The target is an integron gene cassette protein from bacteria.

Target sequence: MKNLEPSVIRQRLIIEGHYGINADGKTIKYYLKELSKVLKMRIFSGPYSWPPDKWDNQDVPLYELNGFVAWTESGCHVYAWRKVKFFTSDIYSCKKFDVKKVVMFTKDFFKSKDLVHQEI

Starting binder sequence: GLEEEAERLLEEMDRLMDEVDFPSAKDVINPFFDLKEAYRTYKKRGDEEYLRRAYRKFRRKFRRFLRKLRRRRQ

Here is the predicted structure of the unmutated complex.
């Protein structure tokens, strides 16, 4: 891919796998908050997540898990399909971050046995 | 009873999650999520045994977590 602006750091990481925990919207929010600490990212806005606990307590068809956090150094978005317990964590940063550290934390947090990742 | 006790512990842990980091909560966080699921299942289908098993596991881990939290706050 052509580097249109060499003076701007852009590090992108896609992580995905199956999670081995029971997760809800608060789980995603907590992950994003703790990920921010692991990467030493300053939170600009959020984290936010969906659905809120009150929706999960209703007899409503499955809502997928969704959440994001905005850092002053860009952000992270998580999406999870609850029926199959599959998730993605997509990190975009204008500040260099330790890929191995993020991957290890994410694997440990979600108790994933099949986690894969790719930098773009 | 069991339902009320589970609800109480869930509410207490929910409040603490805003204050604790993952390394500190690592051994209690998954039992907490498991108890939440068991509680929801109980409210829908009445599976008391599932709730009881998840409650006992969480309570053990939660007591340990609280002792660790107290030591760090001294």
């Amino acid at each position: 891919m052509k580097n249109l602006e060499p003076s701007v750091i852009r590090q992108r990481l896609i992580i995905e796998g199956h999670y081995g925990i029971n997760a809800d919207g608060k789980t995603i929010k907590y992950y994003l908050k703790e990920l921010s600490k692991v990467l030493k990212m300053r939170i600009f806005s959020g984290p936010y997540s969906w659905p809120p606990d009150k929706w999960d307590n209703q007899d409503v068809p499955l809502y997928e898990l969704n959440g994001f956090v905005a850092w002053t150094e860009s952000g992270c978005h998580v999406y999870a399909w609850r029926k199959v317990k599959f998730f993605t964590s997509d990190i975009y940063s204008c500040k260099k971050f330790d890929v191995k550290k993020v991957v290890m934390f994410t694997k440990d947090f979600f108790k994933s046995k099949d986690l894969v990742h790719q930098e773009i | 009873g069991l339902e009320e006790e589970a609800e109480r512990l869930l509410e207490e842990m929910d409040r603490l999650m805003d204050e604790v980091d993952f390394p500190s909560a690592k051994d209690v966080i998954n039992p907490f999520f498991d108890l939440k699921e068991a509680y929801r299942t109980y409210k829908k289908r009445g599976d008391e045994e599932y709730l009881r098993r998840a409650y006992r596991k969480f309570r053990r881990k939660f007591r340990r977590f609280l002792r660790k939290l107290r030591r760090r706050r001294q």

Every structure described here, and every gain or loss in binding, is a computed estimate rather than a measurement.

The first candidate makes the change F22Y in the binder's second helix, and it scores far above the starting design. The starting design has no reliable placement on the target, whereas this one settles into a defined position. Y22 lies against target E34, F105 and F109, makes backbone hydrogen bonds to target Y30 and E34, and also hydrogen bonds to target D108. Tyrosine differs from phenylalanine only by a hydroxyl, so the likely gain is a polar anchor on a ring that already suits the aromatic patch. This becomes the best design so far.

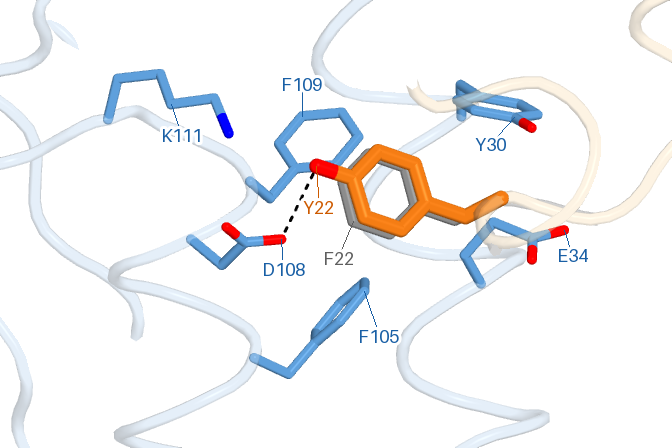
F22Y beside target Y30, E34, F105, D108 and F109, with the old side chain gray, the new one orange and target residues blue. Only one of the repeated predictions is pictured each time, with dashes for its possible hydrogen bonds; some don't hold up in repeat predictions, and the text doesn't count them.

With D18N+A25E+N30F, predicted binding is weaker than for the best design so far. In the first helix, N18 keeps the backbone hydrogen bond to target K33 and adds another to that lysine. In the second, E25 gives up alanine's faint touch on target Y30, while F30 rests on target I21, F109 and K111, a patch that asparagine only grazed. Elsewhere, binder F33 leaves target N22 and binder K44 leaves target D59. The new packing apparently fails to offset the losses, though no single change can be blamed.

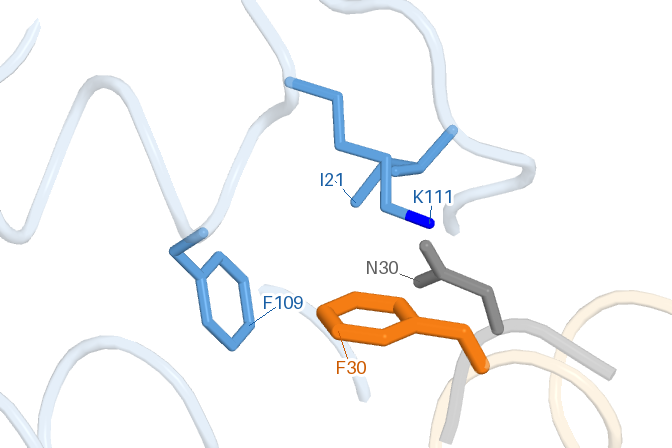
N30F with target I21, F109 and K111.

D18Q, tried alone, is a much poorer predicted binder. Binder D18 hydrogen bonds to target K33 through its backbone, and with glutamine the whole binder loses its defined position. A backbone contact does not explain this sensitivity. Possibly a short, acidic side chain suits the nearby target lysines, K26 and K33.

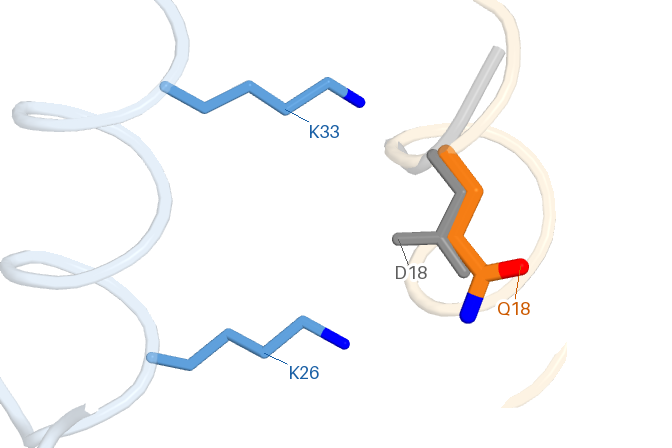
D18Q overlaid on the earlier pose, near target K26 and K33.

The next candidate, D18S+E37S, underperforms badly in silico. Serine replaces both the aspartate beside target K33 and the second-helix glutamate that leans on target N22, and no convincing complex emerges. Each change removes a negative charge and shortens a side chain, and their effects cannot be separated.

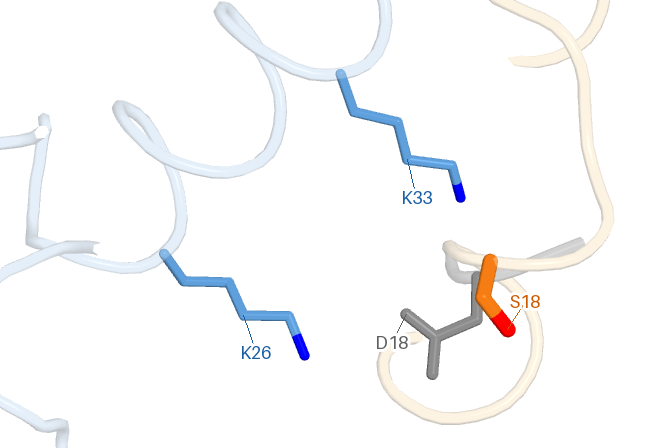
D18S overlaid on the earlier pose, near target K26 and K33.

K26R+K36E+K44S is expected to reduce affinity sharply. All three positions lie in the binder's second helix: K26 forms a salt bridge with target D108, K36 pairs with target D24 and D53, and K44 touches target D59. The candidate has no dependable docking position. Putting a glutamate among acidic target residues is the most obvious suspect, although it is not tested alone.

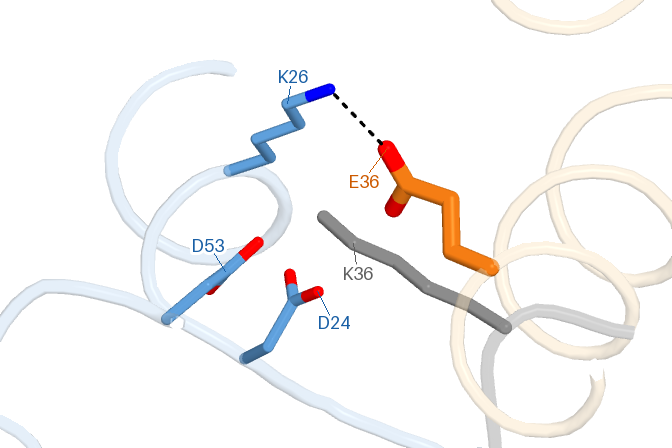
K36E with target D24, K26 and D53.

Y22M scores far below the best design so far. Methionine is hydrophobic, but it offers neither a flat ring for target F105 and F109 nor a hydroxyl for target D108, and the model can no longer place the binder with confidence. Greasiness alone seems insufficient at this site.

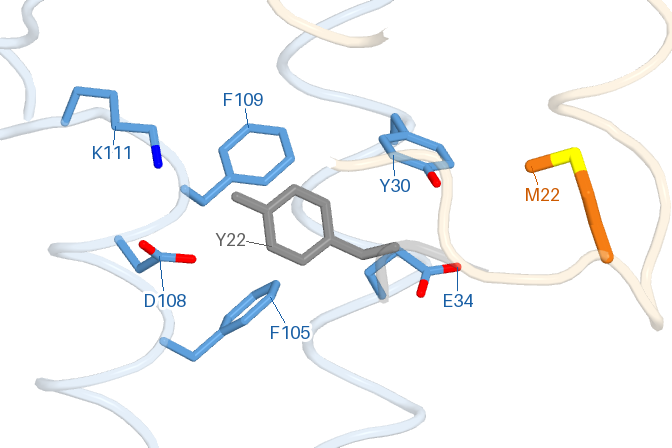
Y22M overlaid on the earlier pose, among target Y30, E34, F105, D108 and F109.

For M17Y+R45N, predicted binding is much weaker. Binder M17, in the first helix, lies on target Y30 and makes a backbone hydrogen bond to target K33, while binder R45, in the second, pairs with target D59. After the changes, the binder's placement is uncertain. A rigid tyrosine may fit poorly in methionine's space, and asparagine cannot form the salt bridge, so either could contribute.

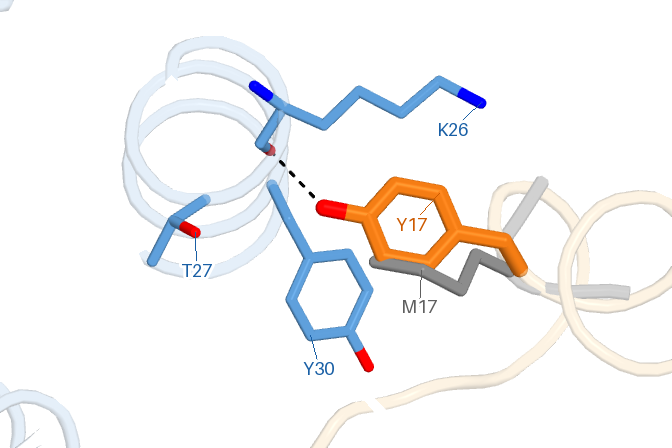
M17Y with target K26, T27 and Y30.

A candidate carrying only D18W is a far poorer predicted binder. Tryptophan puts a large neutral ring where aspartate sat beside target K33, and no well-defined complex results. Every replacement tried at binder position 18 removes the charge. Only the candidate with asparagine, the closest in shape, stays docked, which hints that shape matters as well.

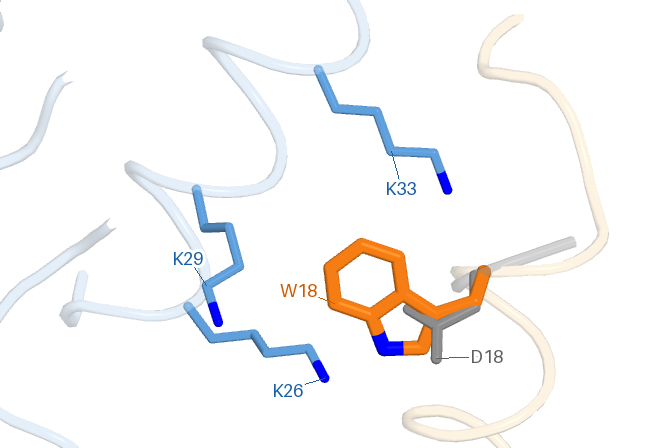
D18W overlaid on the earlier pose, near target K26, K29 and K33.

Y22F+K36N+E37D underperforms by a wide margin in silico. It takes away the hydroxyl facing target D108, neutralizes the lysine paired with target D24 and D53, and shortens the acid on target N22. The binder finds no settled position. The starting design behaves the same way with F22, so that reversal may be enough to account for the result.

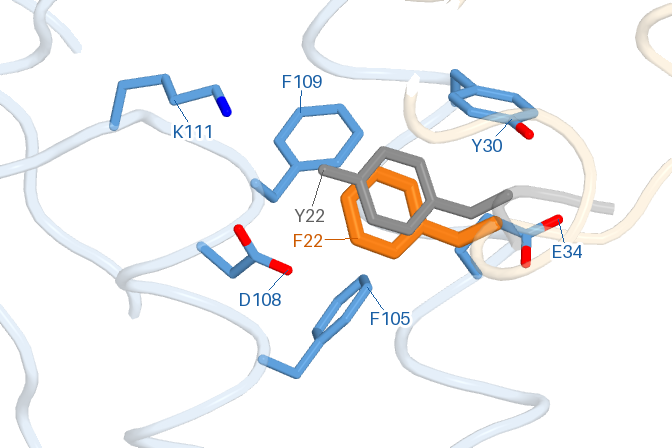
Y22F with target Y30, E34, F105, D108 and F109.

E37D+R40K+R45M, all in the second helix, is expected to reduce affinity. The binder stays docked, with D37 still against target N22. Binder R40 touched target D56 and lay close to the like-charged target R82, whereas K40 forms salt bridges with target D24 and D56 and touches target N57. That looks favorable, but M45 loses arginine's salt bridge to target D59, and binder K44 also slips off that residue. Losing hold of target D59 plausibly outweighs the gains.

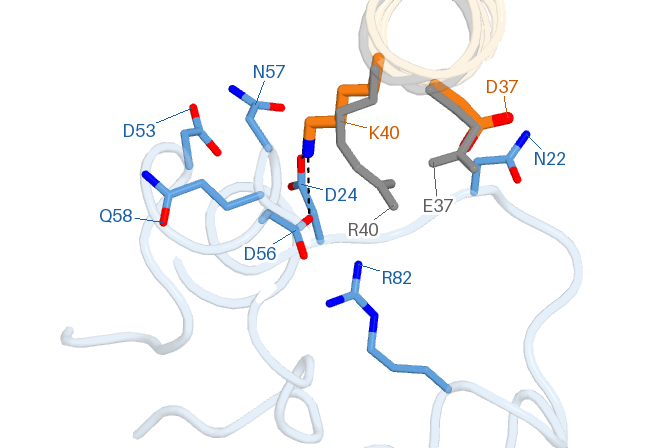
R40K and E37D with target N22, D24, D53, D56, N57 and R82.

The combination Y22M+K36N+Y50K scores far below the best design so far. Binder Y50, in the third helix, has no lasting contact with the target, but the other changes remove the ring on target F105 and F109 and the charge facing target D24 and D53. No reliable complex forms. Because Y22M does this by itself, the candidate says little about the other two positions.

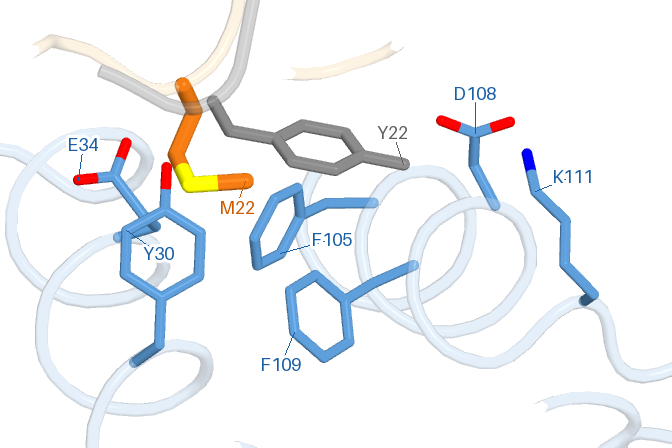
Y22M overlaid on the earlier pose, near target Y30, E34, F105, D108 and F109.

With D14S alone, predicted binding is far weaker. Binder D14, in the first helix, sits against target K26 and forms a salt bridge with it, while also lying near the acidic target D53. Serine would relieve that repulsion, yet the binder loses its defined placement. The attraction to the lysine appears to matter more.

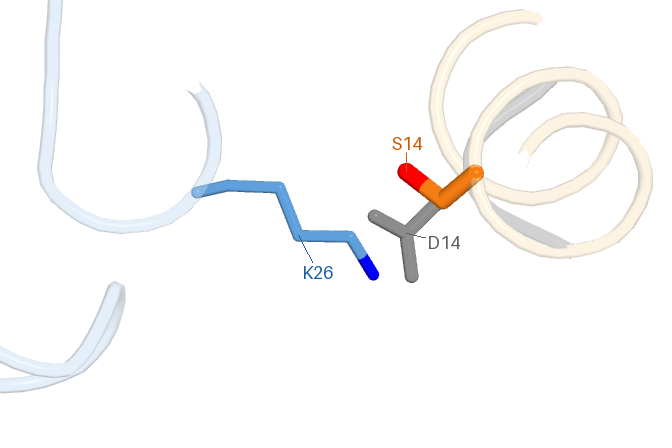
D14S overlaid on the earlier pose, next to target K26.

Y22F+K26M+D27E makes a much poorer predicted binder. Binder D27 has no persistent target contact, but binder Y22 and K26 both engage target D108, by a hydrogen bond and a salt bridge respectively. Their replacements keep similar bulk without the polar groups, and the docking becomes uncertain. This fits an important role for target D108, though the return to F22 could suffice.

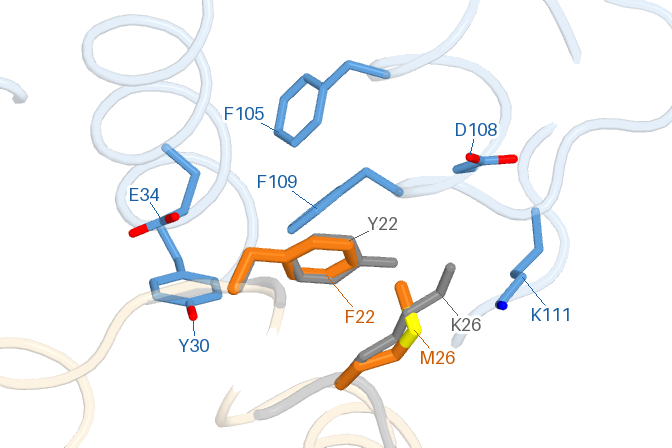
Y22F and K26M with target Y30, E34, F105, D108 and F109.

M17Q, on its own, is expected to reduce affinity greatly. Glutamine is about as long as methionine but presents a polar amide to the ring of target Y30, and the model finds no trustworthy arrangement. Binder position 17 seems to need a nonpolar side chain.

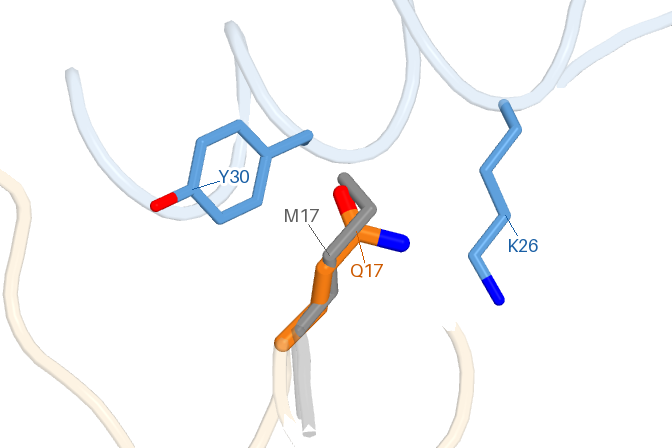
M17Q overlaid on the earlier pose, beside target K26 and Y30.

M17L+D27G outperforms the best design so far in silico. L17 preserves methionine's packing on target Y30 and its backbone hydrogen bond to target K33, and now also lies against target K26. G27, like the aspartate before it, makes no steady contact. Elsewhere, binder D18 gains a salt bridge with target K26, binder Y22 packs against target Y30, and binder E11 meets target W55, while binder R40 leaves target D56. A compact, branched leucine may seat the first helix better, although glycine could contribute indirectly. Both changes are carried forward.

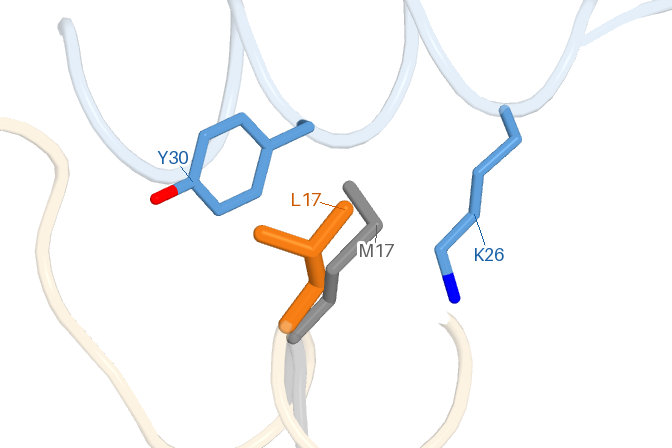
M17L with target K26 and Y30.

D14S+R40Q scores far below this new best design so far. Here binder D14 holds target K26 by a salt bridge and a backbone hydrogen bond, and touches target W55. Binder R40 pairs with target D24 and hydrogen bonds to the backbone of target K54. With both charges gone, the binder has no clear position. D14S was already damaging alone, so the cost of R40Q remains unknown.

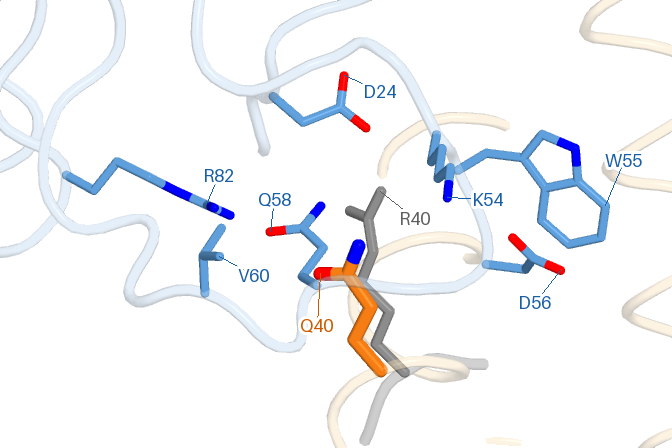
R40Q with target D24, K54, W55, D56 and R82.

D21S+N30E+E37H is a better predicted binder than the best design so far. In the loop between the first two helices, D21 made a backbone hydrogen bond to target Y30, and S21 instead hydrogen bonds to target K37. E30 packs against target I21, which asparagine only brushed, and H37 keeps the contact with target N22 while reaching target Q58. Binder F33 gains packing on target D24 and K26, and binder K36 on target D24, as binder L10, E11 and D14 leave target W55. Closer seating of the second helix may explain the gain, but credit cannot go to any one change. All three are kept.

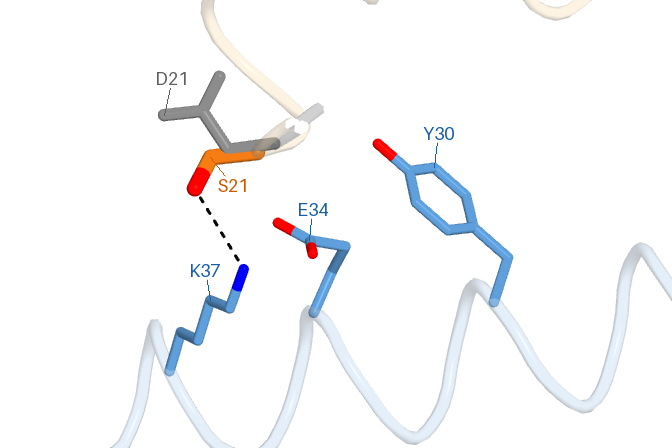
D21S with target Y30, E34 and K37.

The best design overall carries M17L+D21S+F22Y+D27G+N30E+E37H. It scores far above the starting design and has a confidently predicted interface.

Final binder sequence: GLEEEAERLLEEMDRLLDEVSYPSAKGVIEPFFDLKHAYRTYKKRGDEEYLRRAYRKFRRKFRRFLRKLRRRRQ

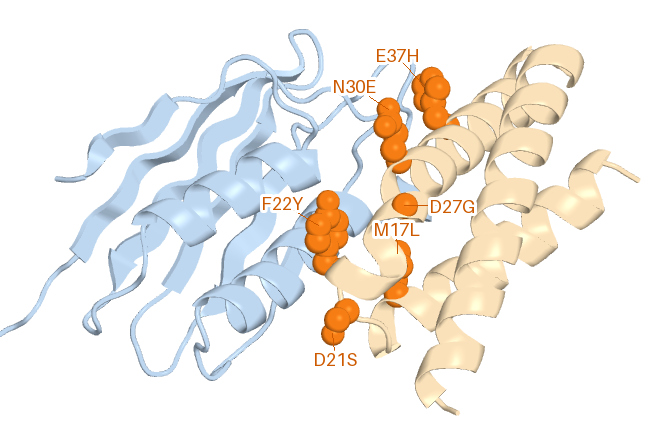
The final complex, with the target pale blue, the binder pale orange and side chains that differ from the start as orange spheres.

The predictions favor, above all, a tyrosine at binder position 22, with its ring on target F105 and F109 and a hydrogen bond to target D108. Binder K26 supports it with a salt bridge to the same aspartate. In the first helix, they favor a nonpolar, aliphatic residue such as leucine at 17, against target Y30, flanked by aspartates at 14 and 18 that pair with target K26.

Along the second helix, binder I29 lies on target Y30 and binder F33 on target D24, K26 and T27. Positive side chains appear to suit binder positions 36, 40 and 45, which face target D24, D53, D56 and D59. That evidence comes from combined changes, as does the support for binder S21, G27, E30 and H37.

The predictions argue against phenylalanine or methionine at binder position 22, a polar amide at 17, and giving up the aspartate at 14 or 18. Less directly, they also disfavor neutralizing or reversing the positive charges that face the target's acidic patch.